The target is a TOPRIM nucleotidyl transferase/hydrolase domain-containing protein from Enterobacteriaceae.

Target sequence: LIMAVKKFAIILVEGDTEKALFQDFKTLLGYPIKKIVIANLWNVNINKYMPALTENSEIIVVFDTDRIENLDRFKNNLNLLKAKKHTIHLFQQTSNFEDELA

Starting nanobody, numbered sequentially: QVQLQESGGGLVQAGGSLRLSCAASGTLYRISIMGWYRQAPGKEREFVAAIANSGSTDYADSVKGRFTISRDNAKNTVYLQMNSLKPEDTAVYYCAVFLIRPGRLDVKEYWGQGTQVTVSS

Here is the predicted structure of the unmutated complex.
């Protein structure tokens, strides 16, 4: 799915493990990733990250539902993203995340 | 399009129990979070409990330990077991389904008509 991205992407990930993985995609495999930001949509307000989300980048949000928390915050974050950006992609992180990238 | 059918509300004495059910019909996306909200007269609708298709749950602090949410994925039905009910639990309880489609951002939210729960002292 990342290989289908035609523009440089900004990746929103939930934590350090995912950040390291996508950093390897960027640096070792040459994936077109502009930056990788830790922003767990269950526990932060996405508004503070909006200035870093440039209008001409594709935004990829990597999330999971294995540990849900504060559903209203999560919903509000997704609605704010929907309202602001013309290209937002959602990827559910599963136990087979690496397999989905293959 | 999703339709929600709630059942199980009613009148109960404080300390009693009720079990709410909500069956969802129609096409559910790969990712679904089902849950319950409630609204007492003169108050804003508030979150009660939610459960993802993974089985992960979250509860409002006011109901932790007393309410249990569960779901039957084969029947697309969510349940709320309400024990040790208090007068402050009196409200209209709404079933809600939040759907997320992987890929291009596509989120949808559906609500039931509500079922009255009244807890007498």

All structures and outcomes here are computed predictions, not binding measurements.

The first design mutates the nanobody with Ile51Pro + Arg101Gly. Ile51 in CDR2 only grazes the target's Ile68, as Arg101 in CDR3 does its Leu90. Predicted affinity decreases sharply, and no reliable binding pose emerges. With so little contact to lose, the cause may be structural: proline can disrupt a strand, and glycine can loosen a loop.

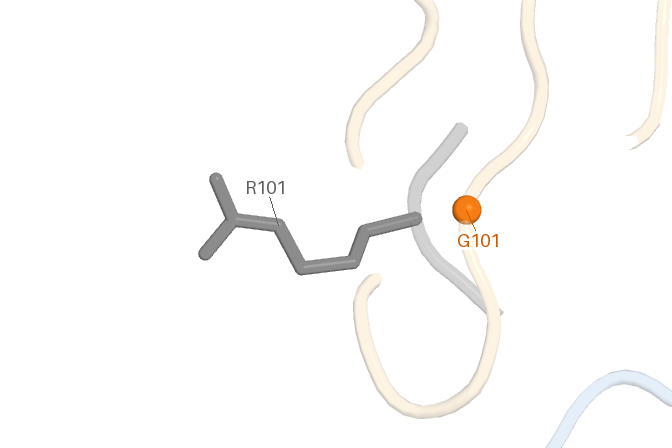
Arg101Gly, with no target residue near enough to draw; close-ups show old side chains in gray, new ones in orange and target residues in blue. The close-ups each come from a single predicted structure, whose polar contacts are dashed; the text goes by what most predictions agree on, which may be fewer bonds.

Arg101Tyr + Leu105Val, also made from the starting sequence, changes two CDR3 residues. Leu105 packs against the target's Leu81, Lys82, Ile88 and Leu90 and pairs with the backbone of Ile88. The modelled interaction gets weaker. Neither new residue holds a steady contact, and valine is probably too short for this largely hydrophobic patch.

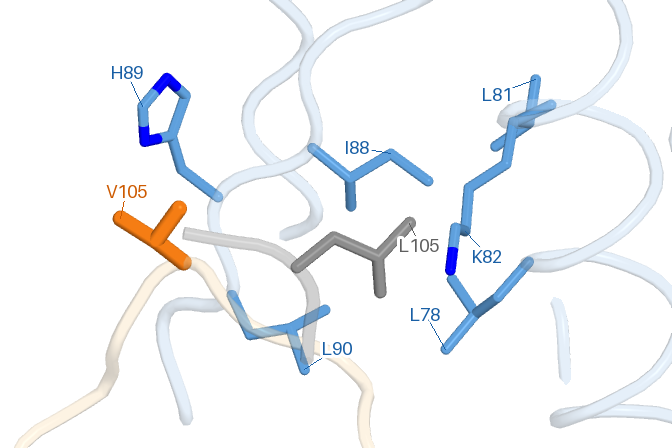
Leu105Val, with target Leu81, Lys82, Ile88 and Leu90.

Pro102Thr + Leu105Phe revisits that leucine along with a CDR3 proline that skims the target's Leu90. Predicted affinity increases, making this the best design so far. Thr102 packs on target Phe63 and Leu90, while Phe105 keeps the leucine's packing partners and adds Leu78. Fuller hydrophobic coverage plausibly outweighs a lost salt bridge from nanobody Arg30 to target Glu100, though either mutation could be responsible.

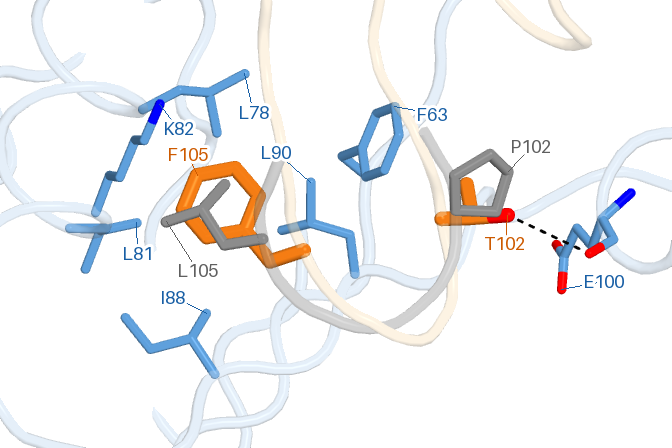
Pro102Thr + Leu105Phe, with target Phe63, Leu78, Leu81 and Leu90.

On that background comes Arg30Ser + Met34Tyr in CDR1. Arg30 now packs on the target's Ala102 and hydrogen bonds to its backbone, while Met34 has no steady contact. Predicted affinity is higher, and both mutations are carried forward. Neither new side chain steadily touches the target, so the contacts don't explain the gain.

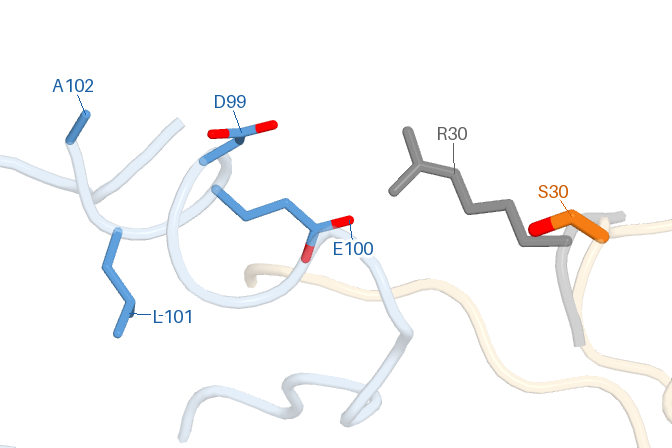
Arg30Ser, with target Glu100 and Ala102.

Thr102Ser + Glu109Ile alters CDR3, where Thr102 now lightly brushes target Leu90, Phe91 and Gln92, and Glu109 forms a salt bridge with target Lys75. The modelled interaction gets much weaker, leaving no dependable pose. Isoleucine cannot pair with the lysine's charge, which seems a likelier cause than threonine's lost methyl group.

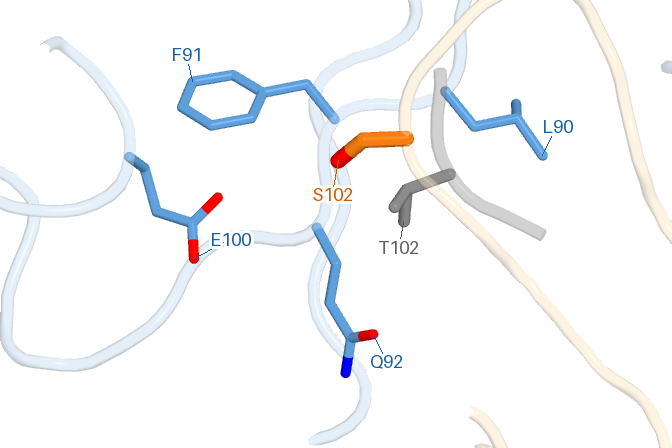
Thr102Ser, with target Leu90, Phe91, Gln92 and Glu100.

In Ala52Leu + Phe98Trp, the CDR2 alanine rests on the target's Ile68, and the CDR3 phenylalanine lies against its Phe74, Lys75 and Leu78. Predicted affinity is far lower than for the best design so far, and the complex cannot be placed with confidence. Both replacements are bulkier, so crowding at either site is a reasonable guess.

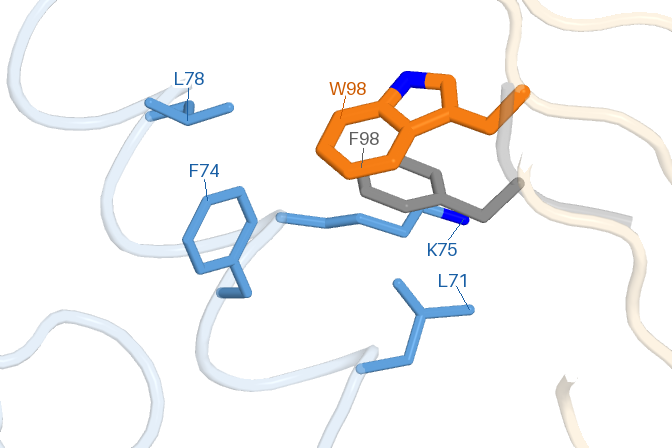
Phe98Trp, with target Leu71, Phe74, Lys75 and Leu78.

Phe98Ala + Gly103Ser changes the same phenylalanine and a CDR3 glycine whose backbone hydrogen bonds to that of target Leu90. There is a large decrease in predicted affinity. Ala98 packs only on target Leu71, Ser103 has no steady partner, and framework Tyr37 loses its hydrogen bond to target Asp72. Alanine probably leaves too much of the helix surface uncovered.

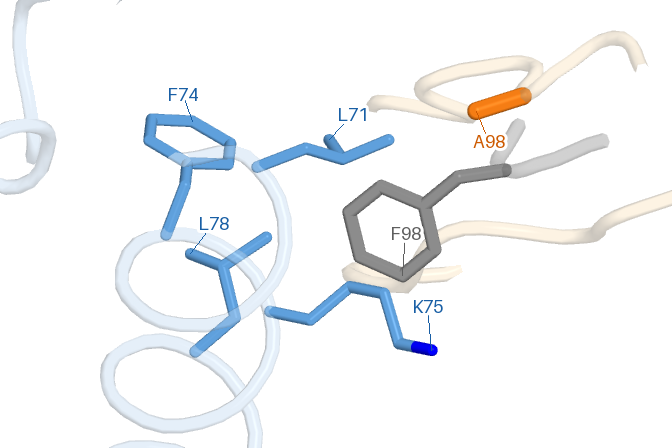
Phe98Ala, with target Leu71, Phe74, Lys75 and Leu78.

Next is Val107Arg + Glu109His in CDR3. Val107 sits at the fringe of target Leu78 and Leu90, and Glu109 pairs with target Lys75. Predicted affinity decreases steeply, with no trustworthy pose. Removing a negative charge and adding a positive one probably suits this lysine-bearing helix poorly.

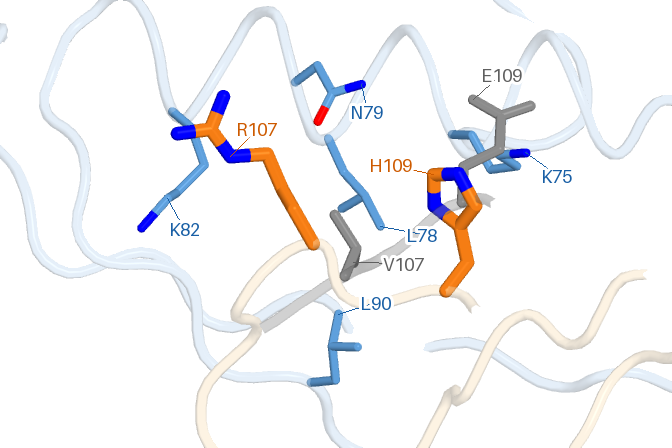
Val107Arg + Glu109His, with target Lys75, Leu78, Lys82 and Leu90.

Ser54Met + Gly103Ala replaces two residues that hydrogen bond to the target's backbone, Ser54 from CDR2 at Thr65 and Gly103 at Leu90. Predicted affinity is essentially unchanged, and the mutations are not kept. Both bonds disappear, but nanobody Ile33, Phe47 and Thr102 gain packing on target Phe74, Leu71 and Phe63, respectively. That may compensate, and it suggests neither bond is indispensable.

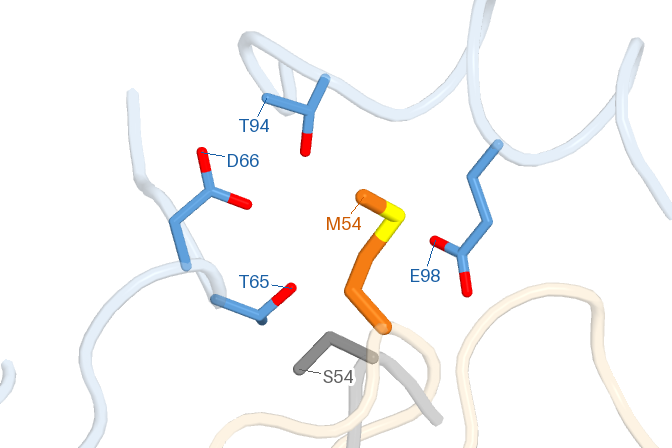
Ser54Met, with target Thr65 and Asp66.

With Ile31Ser + Thr57Tyr, the residues replaced are a CDR1 isoleucine packed on target Phe63 and Gln92 and a CDR2 threonine that hardly reaches target Ile68. The modelled interaction gets weaker. Ser31 retains only Phe63, and Tyr57 remains peripheral. A small polar side chain likely covers this spot less well than isoleucine.

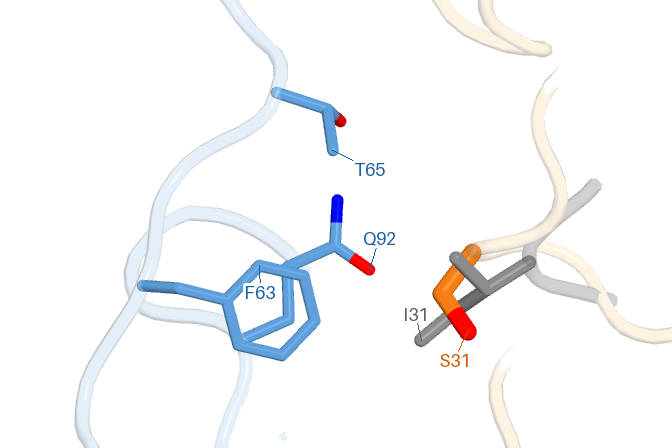
Ile31Ser, with target Phe63, Thr65 and Gln92.

Ile31Leu + Ile33Leu swaps two CDR1 residues for their isomers. Ile31 contacts target Phe63 and Gln92, and Ile33 contacts target Trp42 and Leu71. Predicted affinity is lower. The leucines keep those partners and Leu33 adds Phe74, but nanobody Ile100 loses target Phe63. Isoleucine's branching may fit better, although the contacts offer only a weak explanation.

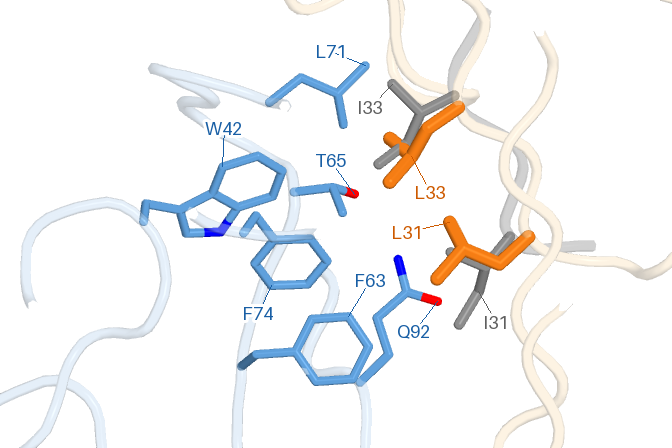
Ile31Leu + Ile33Leu, with target Trp42, Phe63, Leu71, Phe74 and Gln92.

Arg104Leu + Phe105Asn returns to CDR3. Arg104 grazes target Ile88 and His89, while Phe105 packs on Leu78, Lys82, Ile88 and Leu90 and pairs with the Ile88 backbone. Predicted affinity decreases. Leu104 picks up His89, but Asn105 holds on to Ile88 alone, backbone bond included. That bond apparently cannot substitute for broad hydrophobic packing.

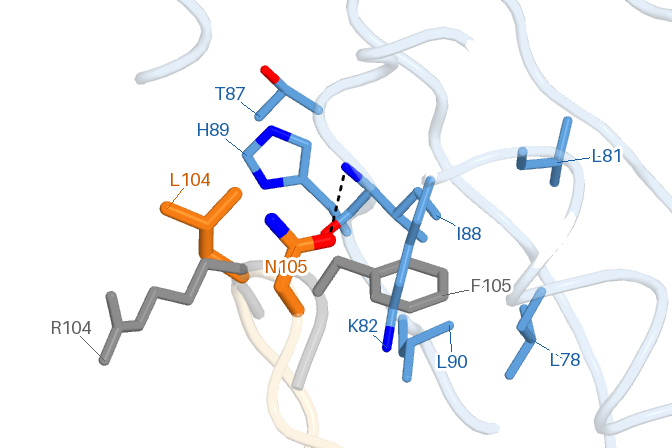
Arg104Leu + Phe105Asn, with target Leu78, Lys82, Ile88, His89 and Leu90.

Asp58Met + Ile100Leu involves two loops. Asp58 in CDR2 packs on target Ile68 and Glu69 and hydrogen bonds to the Asn70 backbone, while Ile100 in CDR3 meets target Phe63 and Phe74. The modelled interaction becomes far weaker, and no convincing pose is found. Methionine is a poor replacement for that hydrogen bond, and leucine may fit the aromatic rings differently; either could be the cause.

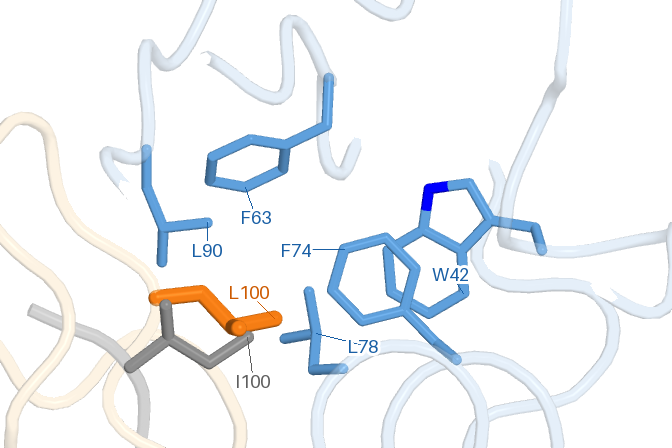
Ile100Leu, with target Phe63, Phe74, Leu78 and Leu90.

In Asn53Asp + Phe98Met, the CDR2 asparagine only brushes target Thr65 and Gln92, and the phenylalanine covers target Phe74, Lys75 and Leu78. The modelled interaction gets stronger, so this becomes the best design so far. Asp53 hydrogen bonds to both Thr65 and Gln92, and Met98 keeps all three of the ring's partners. Nanobody Ile33 also gains target Thr65 and Phe74. The carboxylate's new bonds and methionine's flexible fit could each contribute.

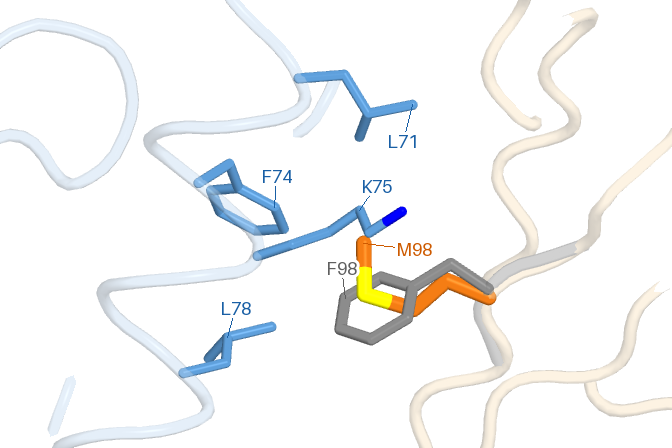
Phe98Met, with target Leu71, Phe74, Lys75 and Leu78.

Building on that, Arg101Phe + Phe105Trp changes an arginine at the edge of target Leu90 and a phenylalanine now packed among target Leu78, Leu81, Lys82, Lys85, Ile88 and Leu90. Predicted affinity is much lower. Phe101 finds no steady contact, and Trp105 keeps only Leu90, losing the backbone bond to Ile88. The indole is probably too large for this site.

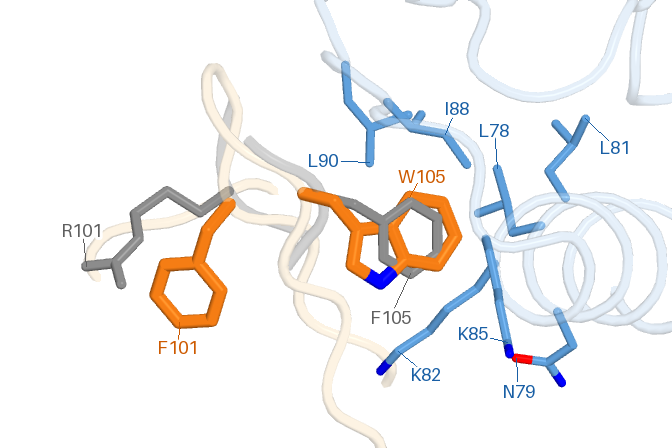
Arg101Phe + Phe105Trp, with target Leu78, Leu81, Lys82, Lys85, Ile88 and Leu90.

Arg104His + Phe105Ile replaces the same phenylalanine and the arginine that skims target His86, Ile88 and His89. The result is lower predicted affinity. His104 stays marginal. Ile105 preserves the backbone bond and packs on target Lys82, Ile88 and Leu90, but misses Leu78, Leu81 and Lys85, suggesting that it lacks the ring's reach.

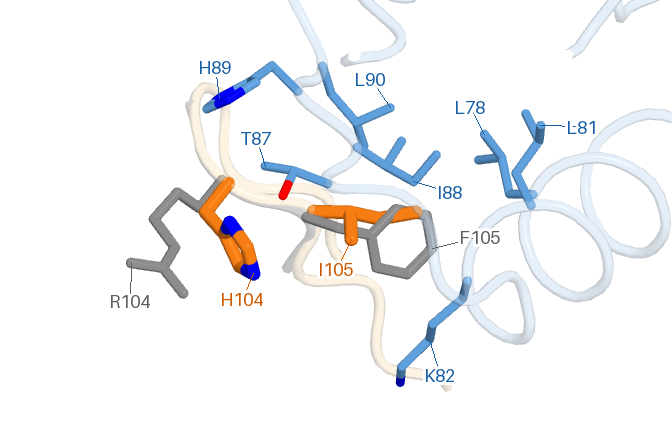
Arg104His + Phe105Ile, with target Leu78, Leu81, Lys82, Ile88, His89 and Leu90.

Thr102Trp + Phe105Asp pairs another change at Phe105 with one at Thr102, which now packs on target Phe91. Predicted affinity decreases greatly. Trp102 spreads over target Phe91, Gln92 and Glu100, but Asp105 packs only on Ile88, with a backbone hydrogen bond to Lys82. Putting a charge on the hydrophobic patch likely costs more than any gain from the tryptophan.

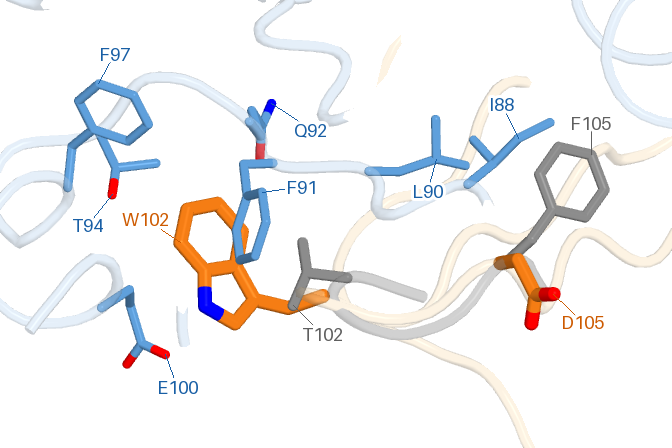
Thr102Trp + Phe105Asp, with target Ile88, Leu90, Phe91, Gln92 and Glu100.

The best design overall carries Arg30Ser + Met34Tyr + Asn53Asp + Phe98Met + Pro102Thr + Leu105Phe. Its predicted affinity is far higher than that of the starting nanobody, and its interface is modelled with confidence.

Final sequence: QVQLQESGGGLVQAGGSLRLSCAASGTLYSISIYGWYRQAPGKEREFVAAIADSGSTDYADSVKGRFTISRDNAKNTVYLQMNSLKPEDTAVYYCAVMLIRTGRFDVKEYWGQGTQVTVSS

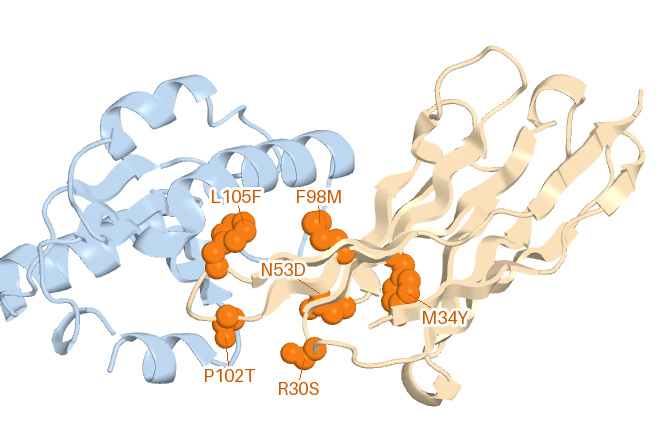
The final complex, with the target pale blue, the nanobody pale orange and mutated side chains as orange spheres.

Against this target, the predictions favor well-fitted hydrophobic side chains supported by a few polar contacts. Since mutations came in pairs, individual preferences remain inferences. The clearest is phenylalanine at nanobody position 105, spanning target Leu78, Leu81, Ile88 and Leu90; designs with smaller, polar or larger residues there all fare worse. Position 98 favors methionine or phenylalanine against target Phe74, Lys75 and Leu78. Isoleucines at 31, 33 and 100 cover the target surface around Trp42, Phe63, Leu71 and Phe74, with Thr102 on target Phe91.

The favored polar contacts are nanobody Asp53 with target Thr65 and Gln92, Asp58 with the target's Asn70 backbone, and Glu109 with target Lys75. Framework Tyr37, never mutated, also hydrogen bonds to target Asp72 and Lys75. The predictions argue against removing the acids at 58 or 109, putting tryptophan at 98 or 105, or introducing proline at 51. Arg101 is also safer left alone: it makes little contact, yet every design replacing it has lower predicted affinity.